Biochemist: A tyrosine stands on a strand just past an acidic loop, in a site that spans a sheet and neighbouring helices. The target is holo-[acyl-carrier-protein] synthase from Helicobacter.

Its sequence is: MIGIDLVSIDRIENLVKKYQKKFLQRFLNKSEINLVSTNNGYNIQRIAGFYASKEALSKAFGCGIGARLNFHHIKIQKNSNNSPNIKLTKYLKKEFKVKKINISISHDKDYAIATALIKYK

The starting minibinder, 92 residues long, is: MREKYLKIYKKVLKDEHGYSDKDAKRIAKLFVKALESTAKKLSKDDPSITNLTAYKMALAALKKRPPSPYSGPILEAFAEGTIGSPSDFNNQ

In silico complex, binder last:
């Protein structure tokens, strides 16, 4: 029902520097890569927050990232107020019988932390 | 109740997951802030979801599978393509 995850922003930054778009493609959908792209590269804090959010949601469902729920099943979008949210897709509703998903992301200069809270039908 | 759970989360992060006192304190504050925001959003539709219920559920989740110092090597292997899923490596 609730999941939490945390990731080092420095570690995300190092991996983005090393693998660039190839790393992002491992866990981000095309629209999400656009959301984290900038004129000069990538928004590292946002990437870290998105990673932590997907892990937190997988923990909230109780399965972790795997065959039943992979990174690309989880689709992050922004609300009109620029806050991130998880699209409640037909797959998620059918597979997990989920009624509502809420996420929140906090960070400082070193860490991004995400919480996911789900309500089932 | 907020201060009680801040202390509990800090202790779990230190004692069970190997974070320094300073990092555990910072992480616990970030966690509580994010958790309260998520709980407030859900409480509009379900008044039984309060900060207290969210704190209790999050404690169970934190003990079960917390962020770990080992996540760095697993994340590196995932980025390389050496493993397909970080969660599969941590299972059992």
């Amino acid at each position: 029902m609730i999941g939490i995850d945390l990731v080092s922003i420095d570690r995300i930054e190092n991996l983005v520097k090393k693998y660039q778009k190839k790393f992002l493609q491992r866990f981000l959908n095309k629209s999400e890569i656009n959301l984290v792209s900038t004129n000069n590269g990538y928004n590292i804090q946002r990437i870290a927050g998105f990673y932590a959010s997907k892990e937190a949601l997988s923990k909230a469902f109780g399965c972790g990232i795997g065959a039943r729920l992979n990174f690309h099943h989880i689709k992050i979008q922004k609300n009109s107020n620029n806050s991130p949210n998880i699209k409640l897709t037909k797959y998620l509703k059918k597979e997990f019988k989920v009624k509502k998903i809420n996420i929140s992301i906090s960070h400082d200069k070193d860490y991004a932390i995400a919480t996911a809270l789900i309500k089932y039908k | 109740m907020r201060e009680k759970y801040l202390k509990i989360y800090k202790k779990v992060l230190k004692d069970e997951h190997g974070y320094s006192d300073k990092d555990a304190k910072r992480i616990a504050k970030l966690f509580v802030k994010a958790l309260e925001s998520t709980a407030k959003k859900l409480s509009k539709d379900d008044p039984s979801i309060t900060n207290l219920t969210a704190y209790k559920m999050a404690l169970a989740a934190l003990k079960k599978r917390p962020p770990s110092p080992y996540s760095g090597p697993i994340l590196e292997a995932f980025a390389e393509g050496t493993i397909g899923s970080p969660s599969d490596f941590n299972n059992q």

Structural biologist: That tyrosine is the target's Y111. All the structures here are predicted, and every effect on binding is computed from them rather than measured.

Biochemist: In binder helix 2, F31 rests against target I4, I113 and T115. Is the F31L variant predicted to bind worse than the start?

Structural biologist: No, far better. Leucine keeps target I4 and I113 but leaves T115, while binder L30, M57 and L62 gain contact with target Y111, L117 and I4, respectively. The smaller side chain probably lets the helices settle more comfortably on the sheet. This becomes the working design.

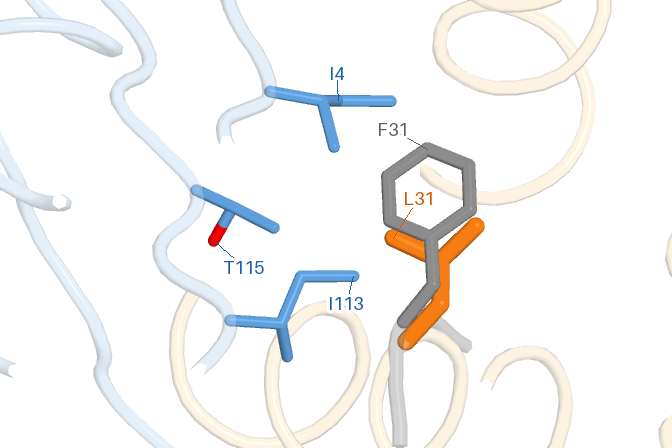
F31L beside target I4, I113 and T115, with the old side chain gray, the new one orange and target residues blue. Each close-up shows one of several predicted models, with close polar atoms joined by dashes; some don't hold up in repeat predictions, and the text doesn't count them.

Biochemist: Binder R26, also in helix 2, forms salt bridges with target D108 and D110. Good or bad for binding: R26K?

Structural biologist: Neither, in the prediction. Lysine pairs only with D110, suggesting that the bridge to D108 is dispensable. The working design keeps arginine.

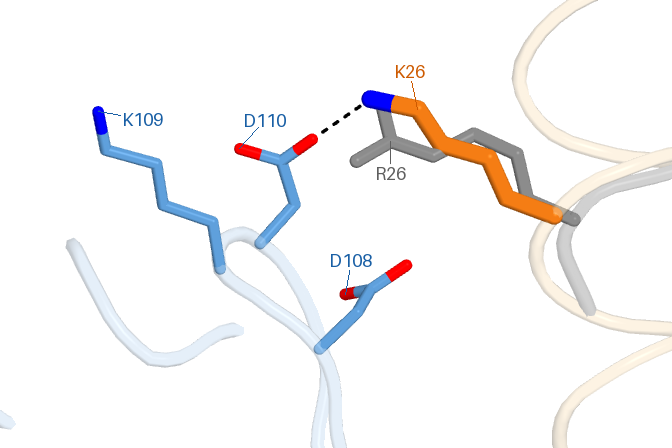
R26K with target D108, K109 and D110.

Biochemist: Consider K33R, where the helix 2 lysine lies against target S106. Does it raise, lower or preserve predicted binding?

Structural biologist: It preserves it. Arginine only grazes target S106 and H107, apparently finding no partner for its charge, and is not kept.

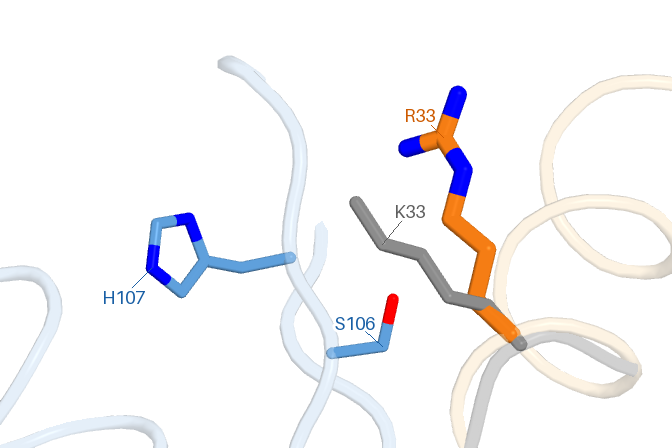
K33R near target S106 and H107.

Biochemist: Binder L31 sits against target I4 and I113. May I ask whether L31I is bad news?

Structural biologist: Yes, predicted binding is worse. Isoleucine meets the same residues, but binder L30 loses target Y111, and the backbone of binder Y70 loses its hydrogen bond to target R11. Branching next to the backbone may seat the helix less well. Leucine stays.

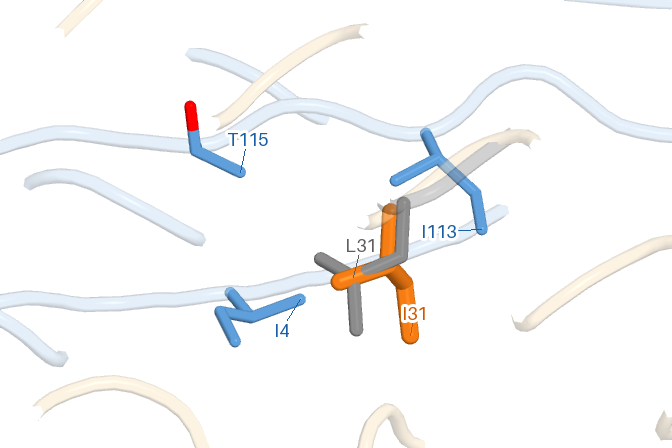
L31I with target I4, I113 and T115.

Biochemist: A61, in binder helix 3, hardly reaches target I2 and I4. Is the A61L variant worse than the working design?

Structural biologist: No, their computed binding is comparable. Leucine covers target I2, G3 and I4, but binder L62 loses I4, so one contact may simply replace another. It is not carried forward.

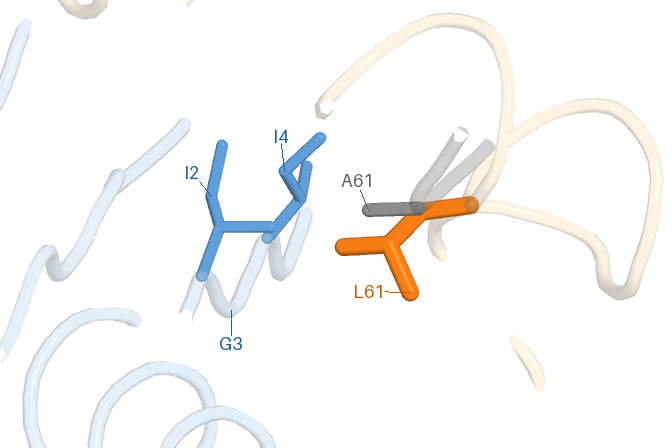
A61L alongside target I2, G3 and I4.

Biochemist: L42, late in binder helix 2, leans on target N102 and L117. Good or bad: L42A?

Structural biologist: Good, by the prediction. Alanine scarcely meets either residue, but binder A34 regains contact and a backbone hydrogen bond with target T115, and binder T38 bonds to the backbone of target S104. Removing bulk plausibly lets the helix lie closer to the sheet. L42A joins the working design.

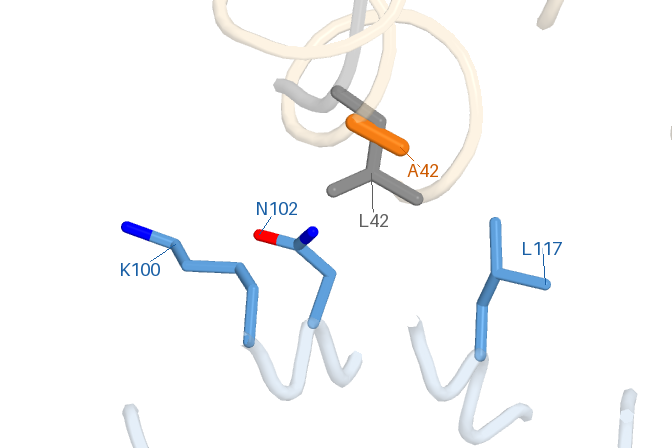
L42A with target K100, N102 and L117.

Biochemist: Consider R26K on this new background, where the arginine still bridges target D108 and D110. Does binding rise, fall or hold?

Structural biologist: It is predicted to hold. Lysine again retains D110 alone, and binder D23 picks up a hydrogen bond to target Y111. The shorter cation seems adequate, but is not adopted.

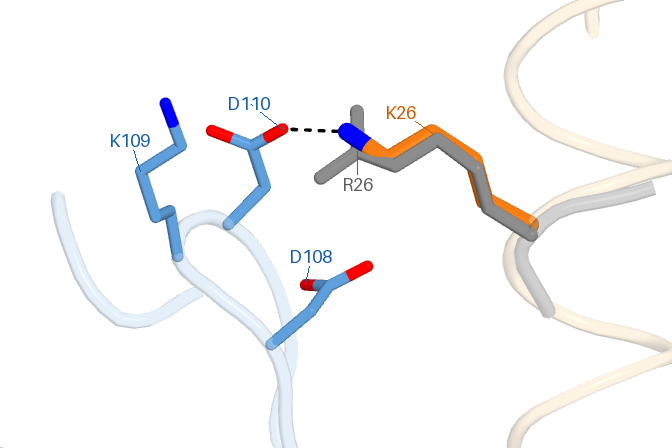
R26K next to target D108, K109 and D110.

Biochemist: Binder Y19, in a loop, brushes target L6, and G72 in helix 4 just reaches target R11. Are Y19K and G72Y together bad news?

Structural biologist: Neither bad nor good for modelled binding. K19 stays at the fringe of target L6 and Y111, while Y72 lies across target R11, N14 and L15. The substitutions could each be neutral or could offset each other. Neither is kept.

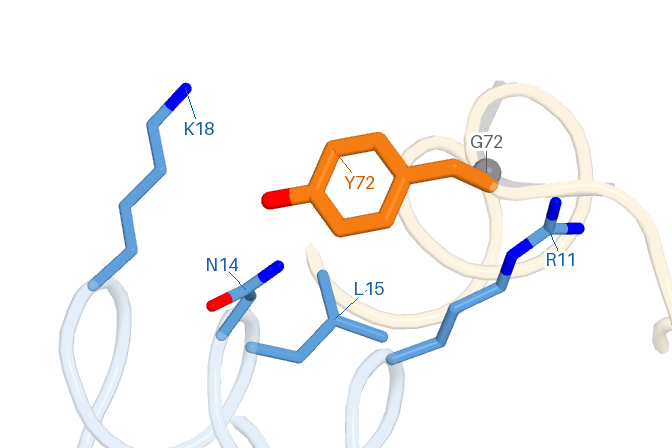
G72Y among target R11, N14, L15 and K18.

Biochemist: E76 in binder helix 4 touches target L15, forms a salt bridge with K18 and hydrogen-bonds to the target's Y19. Is E76D, combined with R26K at the arginine bridging target D108 and D110, worse than the working design?

Structural biologist: No, they are predicted to be comparable. K26 holds D110, while the shorter D76 only skims target L15 and Y19. New hydrogen bonds, from binder D23 to target Y111 and between the backbones of binder P67 and target L6, may compensate. The working design stands.

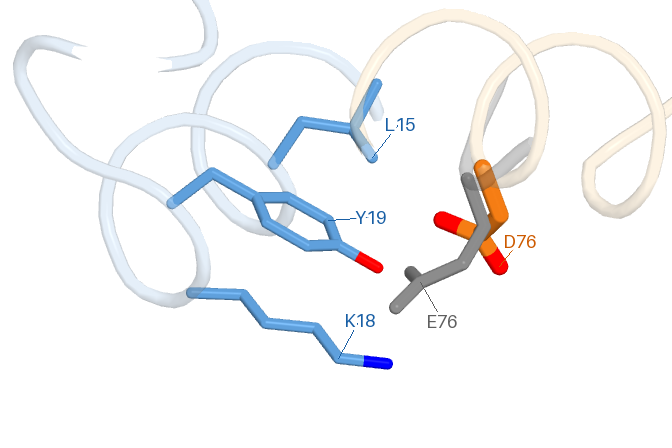
E76D facing target L15, K18 and Y19.

Biochemist: In the binder loop after helix 3, P67 contacts target I4 and S68 lightly touches L6. Good or bad: P67L with S68R?

Structural biologist: Good, as predicted binding improves. L67 extends along target I4, D5 and L6, R68 remains marginal at L6, and binder P69 gains target S8 and Y111. The loop probably fits the strand better, though neither substitution can be credited alone. Both enter the working design.

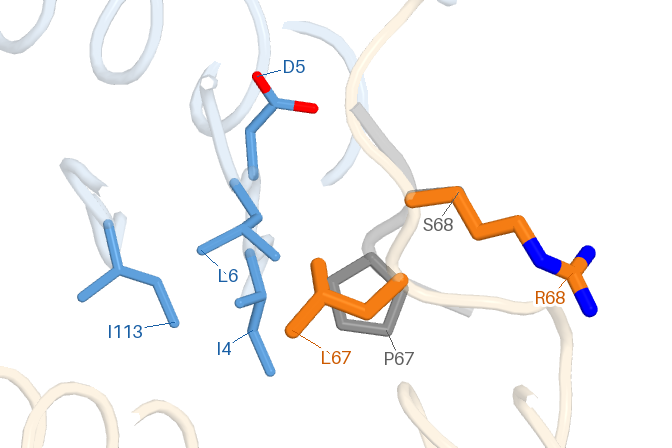
P67L and S68R with target I4, D5, L6 and I113.

Biochemist: Binder L30 nestles among target S106, H107, D108 and I113, with a backbone hydrogen bond to S106, and L31 meets I4 and I113. Consider L30N with L31Y. What happens to binding?

Structural biologist: It is predicted to fall. N30 hydrogen-bonds to target S106 and D108 but gives up the leucine's packing, while Y31 still meets I4 and I113. Polar groups may suit this greasy patch poorly, and the ring may crowd it, but the effects cannot be separated. Both leucines stay.

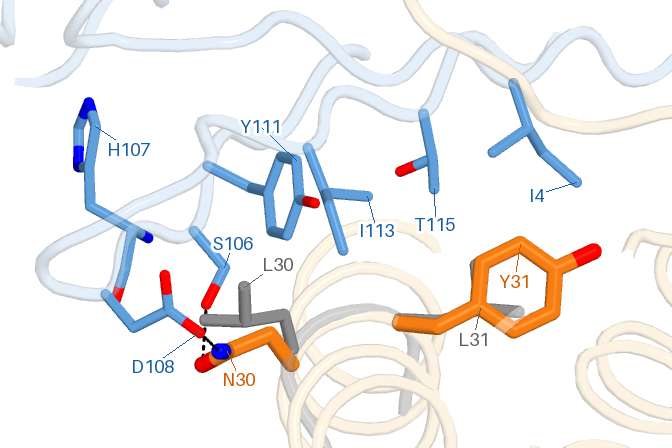
L30N and L31Y amid target I4, S106, H107, D108, Y111, I113 and T115.

Biochemist: F78 in binder helix 4 sits among the target's F23, R26, F27 and F71, its backbone bonded to that arginine. Is the F78D variant worse?

Structural biologist: No, computed binding is comparable, but the pose shifts. D78 forms salt bridges with target R11 and K18 and a hydrogen bond to target Y19. These may make up for leaving the aromatic cluster, so the result does not show that the cluster accepts a charge. Phenylalanine remains.

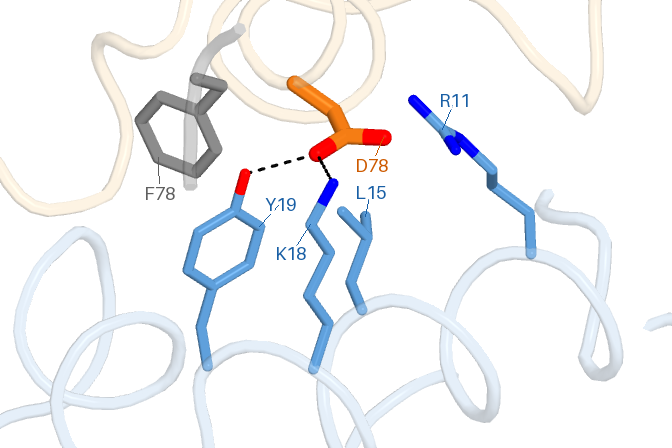
F78D with target R11, L15, K18 and Y19, the old binder laid onto the new pose.

Biochemist: Binder R26 pairs with target D108 and D110 but also lies near the positive K109. Would R26H be bad news?

Structural biologist: No, the prediction hardly moves. Histidine makes only glancing contact with D108. Losing the salt bridges may be balanced by relief from K109, or they may contribute little. It is not adopted.

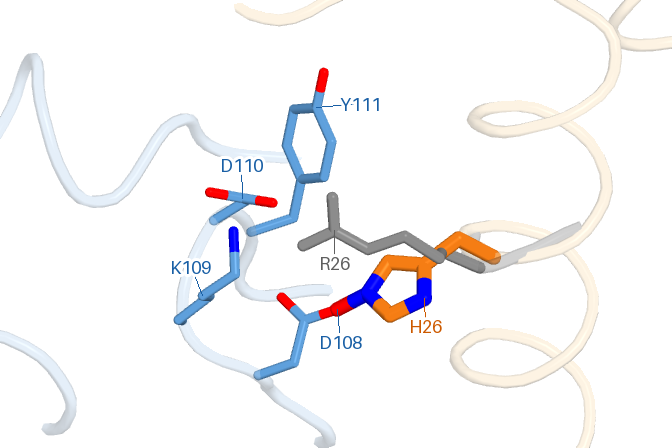
R26H near target D108, K109, D110 and Y111.

Biochemist: Y70, in a binder loop, hydrogen-bonds through its backbone to target R11. Good or bad: Y70E?

Structural biologist: Neither, as modelled. Glutamate keeps that bond and touches target Y51, but approaches the like charges of target D5 and E55. The backbone may matter more here than the side chain. Tyrosine stays.

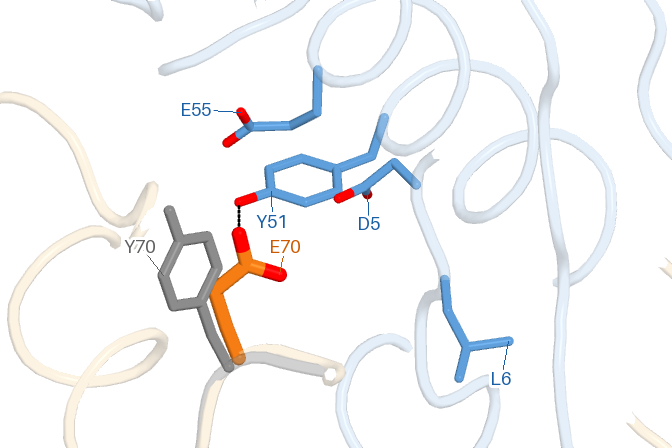
Y70E with target D5, L6, Y51 and E55.

Biochemist: Consider I49V, at a binder loop residue resting on target L117. Does it raise, lower or preserve binding?

Structural biologist: It preserves predicted binding. Valine still reaches L117, so the extra carbon appears unnecessary. The working design is unchanged.

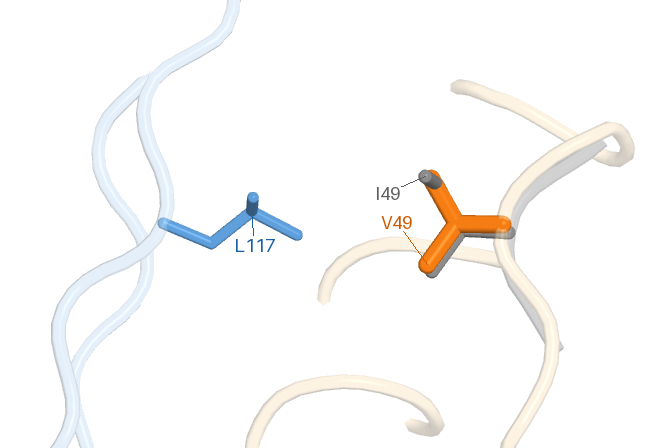
I49V beside target L117.

Biochemist: I27 in binder helix 2 contacts target L6 and Y111, while A58 in helix 3 grazes target I2 and I4. Is the variant with I27W and A58I worse than the working design?

Structural biologist: Yes, it is predicted to bind worse. W27 keeps the same partners and I58 presses against I2 and I4, but binder L35 loses target T115 and binder P69 loses target S8. Added bulk at either position may prop the binder away from the sheet. Neither is kept.

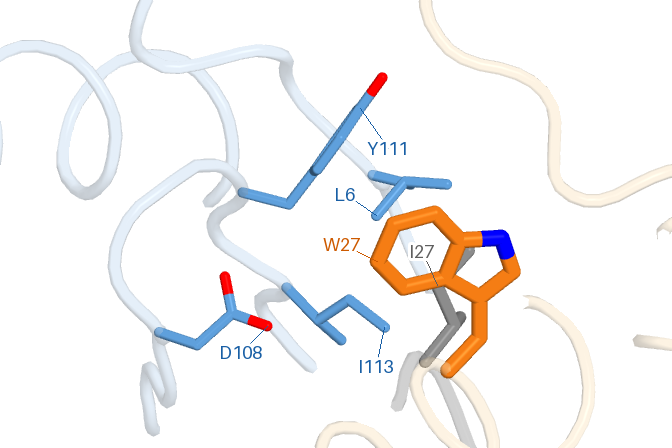
I27W with target L6, D108, Y111 and I113.

Biochemist: T38 in binder helix 2 touches target N102 and L117 and hydrogen-bonds to S104 and T115. Good or bad: T38N?

Structural biologist: Neither, according to the prediction. Asparagine bonds to the backbones of target N102 and T115 and to the T115 side chain, apparently exchanging one polar network for another. Threonine is retained.

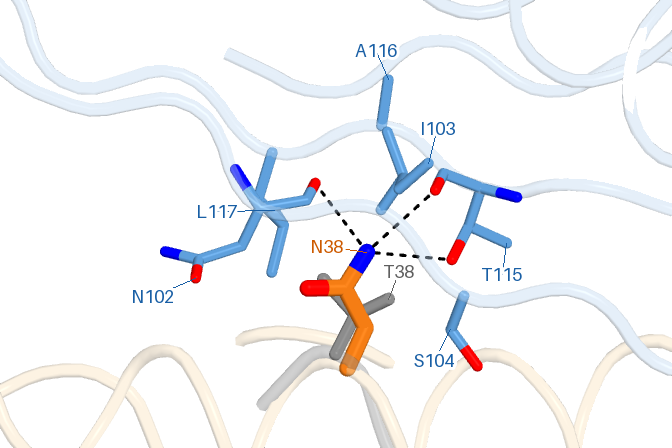
T38N against target N102, I103, S104, T115, A116 and L117.

Biochemist: Consider Y19L, where the binder's loop tyrosine only skims target L6 and Y111. Does it raise, lower or preserve binding?

Structural biologist: It lowers predicted binding. Leucine has no lasting contact with the target, and binder P69 loses target V7. Such small changes do not really explain the result. Tyrosine stays.

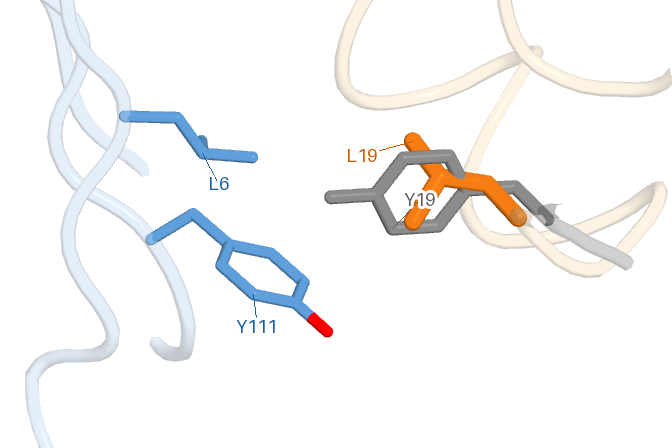
Y19L near target L6 and Y111.

Biochemist: Which design comes out best overall?

Structural biologist: The one carrying F31L, L42A, P67L and S68R, which is predicted to bind far better than the start.

Its sequence is: MREKYLKIYKKVLKDEHGYSDKDAKRIAKLLVKALESTAKKASKDDPSITNLTAYKMALAALKKRPLRPYSGPILEAFAEGTIGSPSDFNNQ

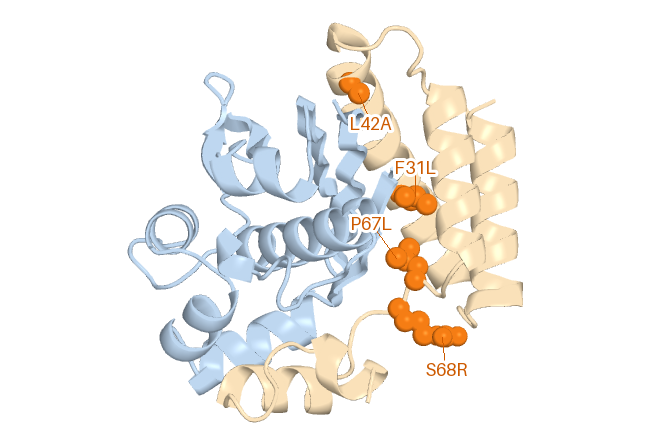
The whole final complex, with the target pale blue, the binder pale orange and side chains that differ from the start as orange spheres.

Biochemist: So what does this target want from a binder?

Structural biologist: The predictions favor a helix lying close along the sheet, with moderately sized aliphatic side chains at binder positions 27, 30 and 31 covering target I4, L6, Y111 and I113. At 31, leucine is preferred to both phenylalanine and isoleucine. Further along, they favor a hydrogen-bonding residue at 38, either threonine or asparagine, and a small one at 42. The binder loop does better with L67 and R68 together, running with P69 along the target strand from I4 to S8.

On the target's helices, binder F78 occupies the aromatic cluster and E76 pairs with target K18, although variants without those contacts fare comparably. Binder positions 26, 33, 49, 61 and 70 also tolerate the substitutions tried. The predictions argue against making 30 and 31 polar together, enlarging 27 and 58 together, or replacing the binder's Y19 with leucine. Across the sheet, they seem to reward a close fit more than added bulk.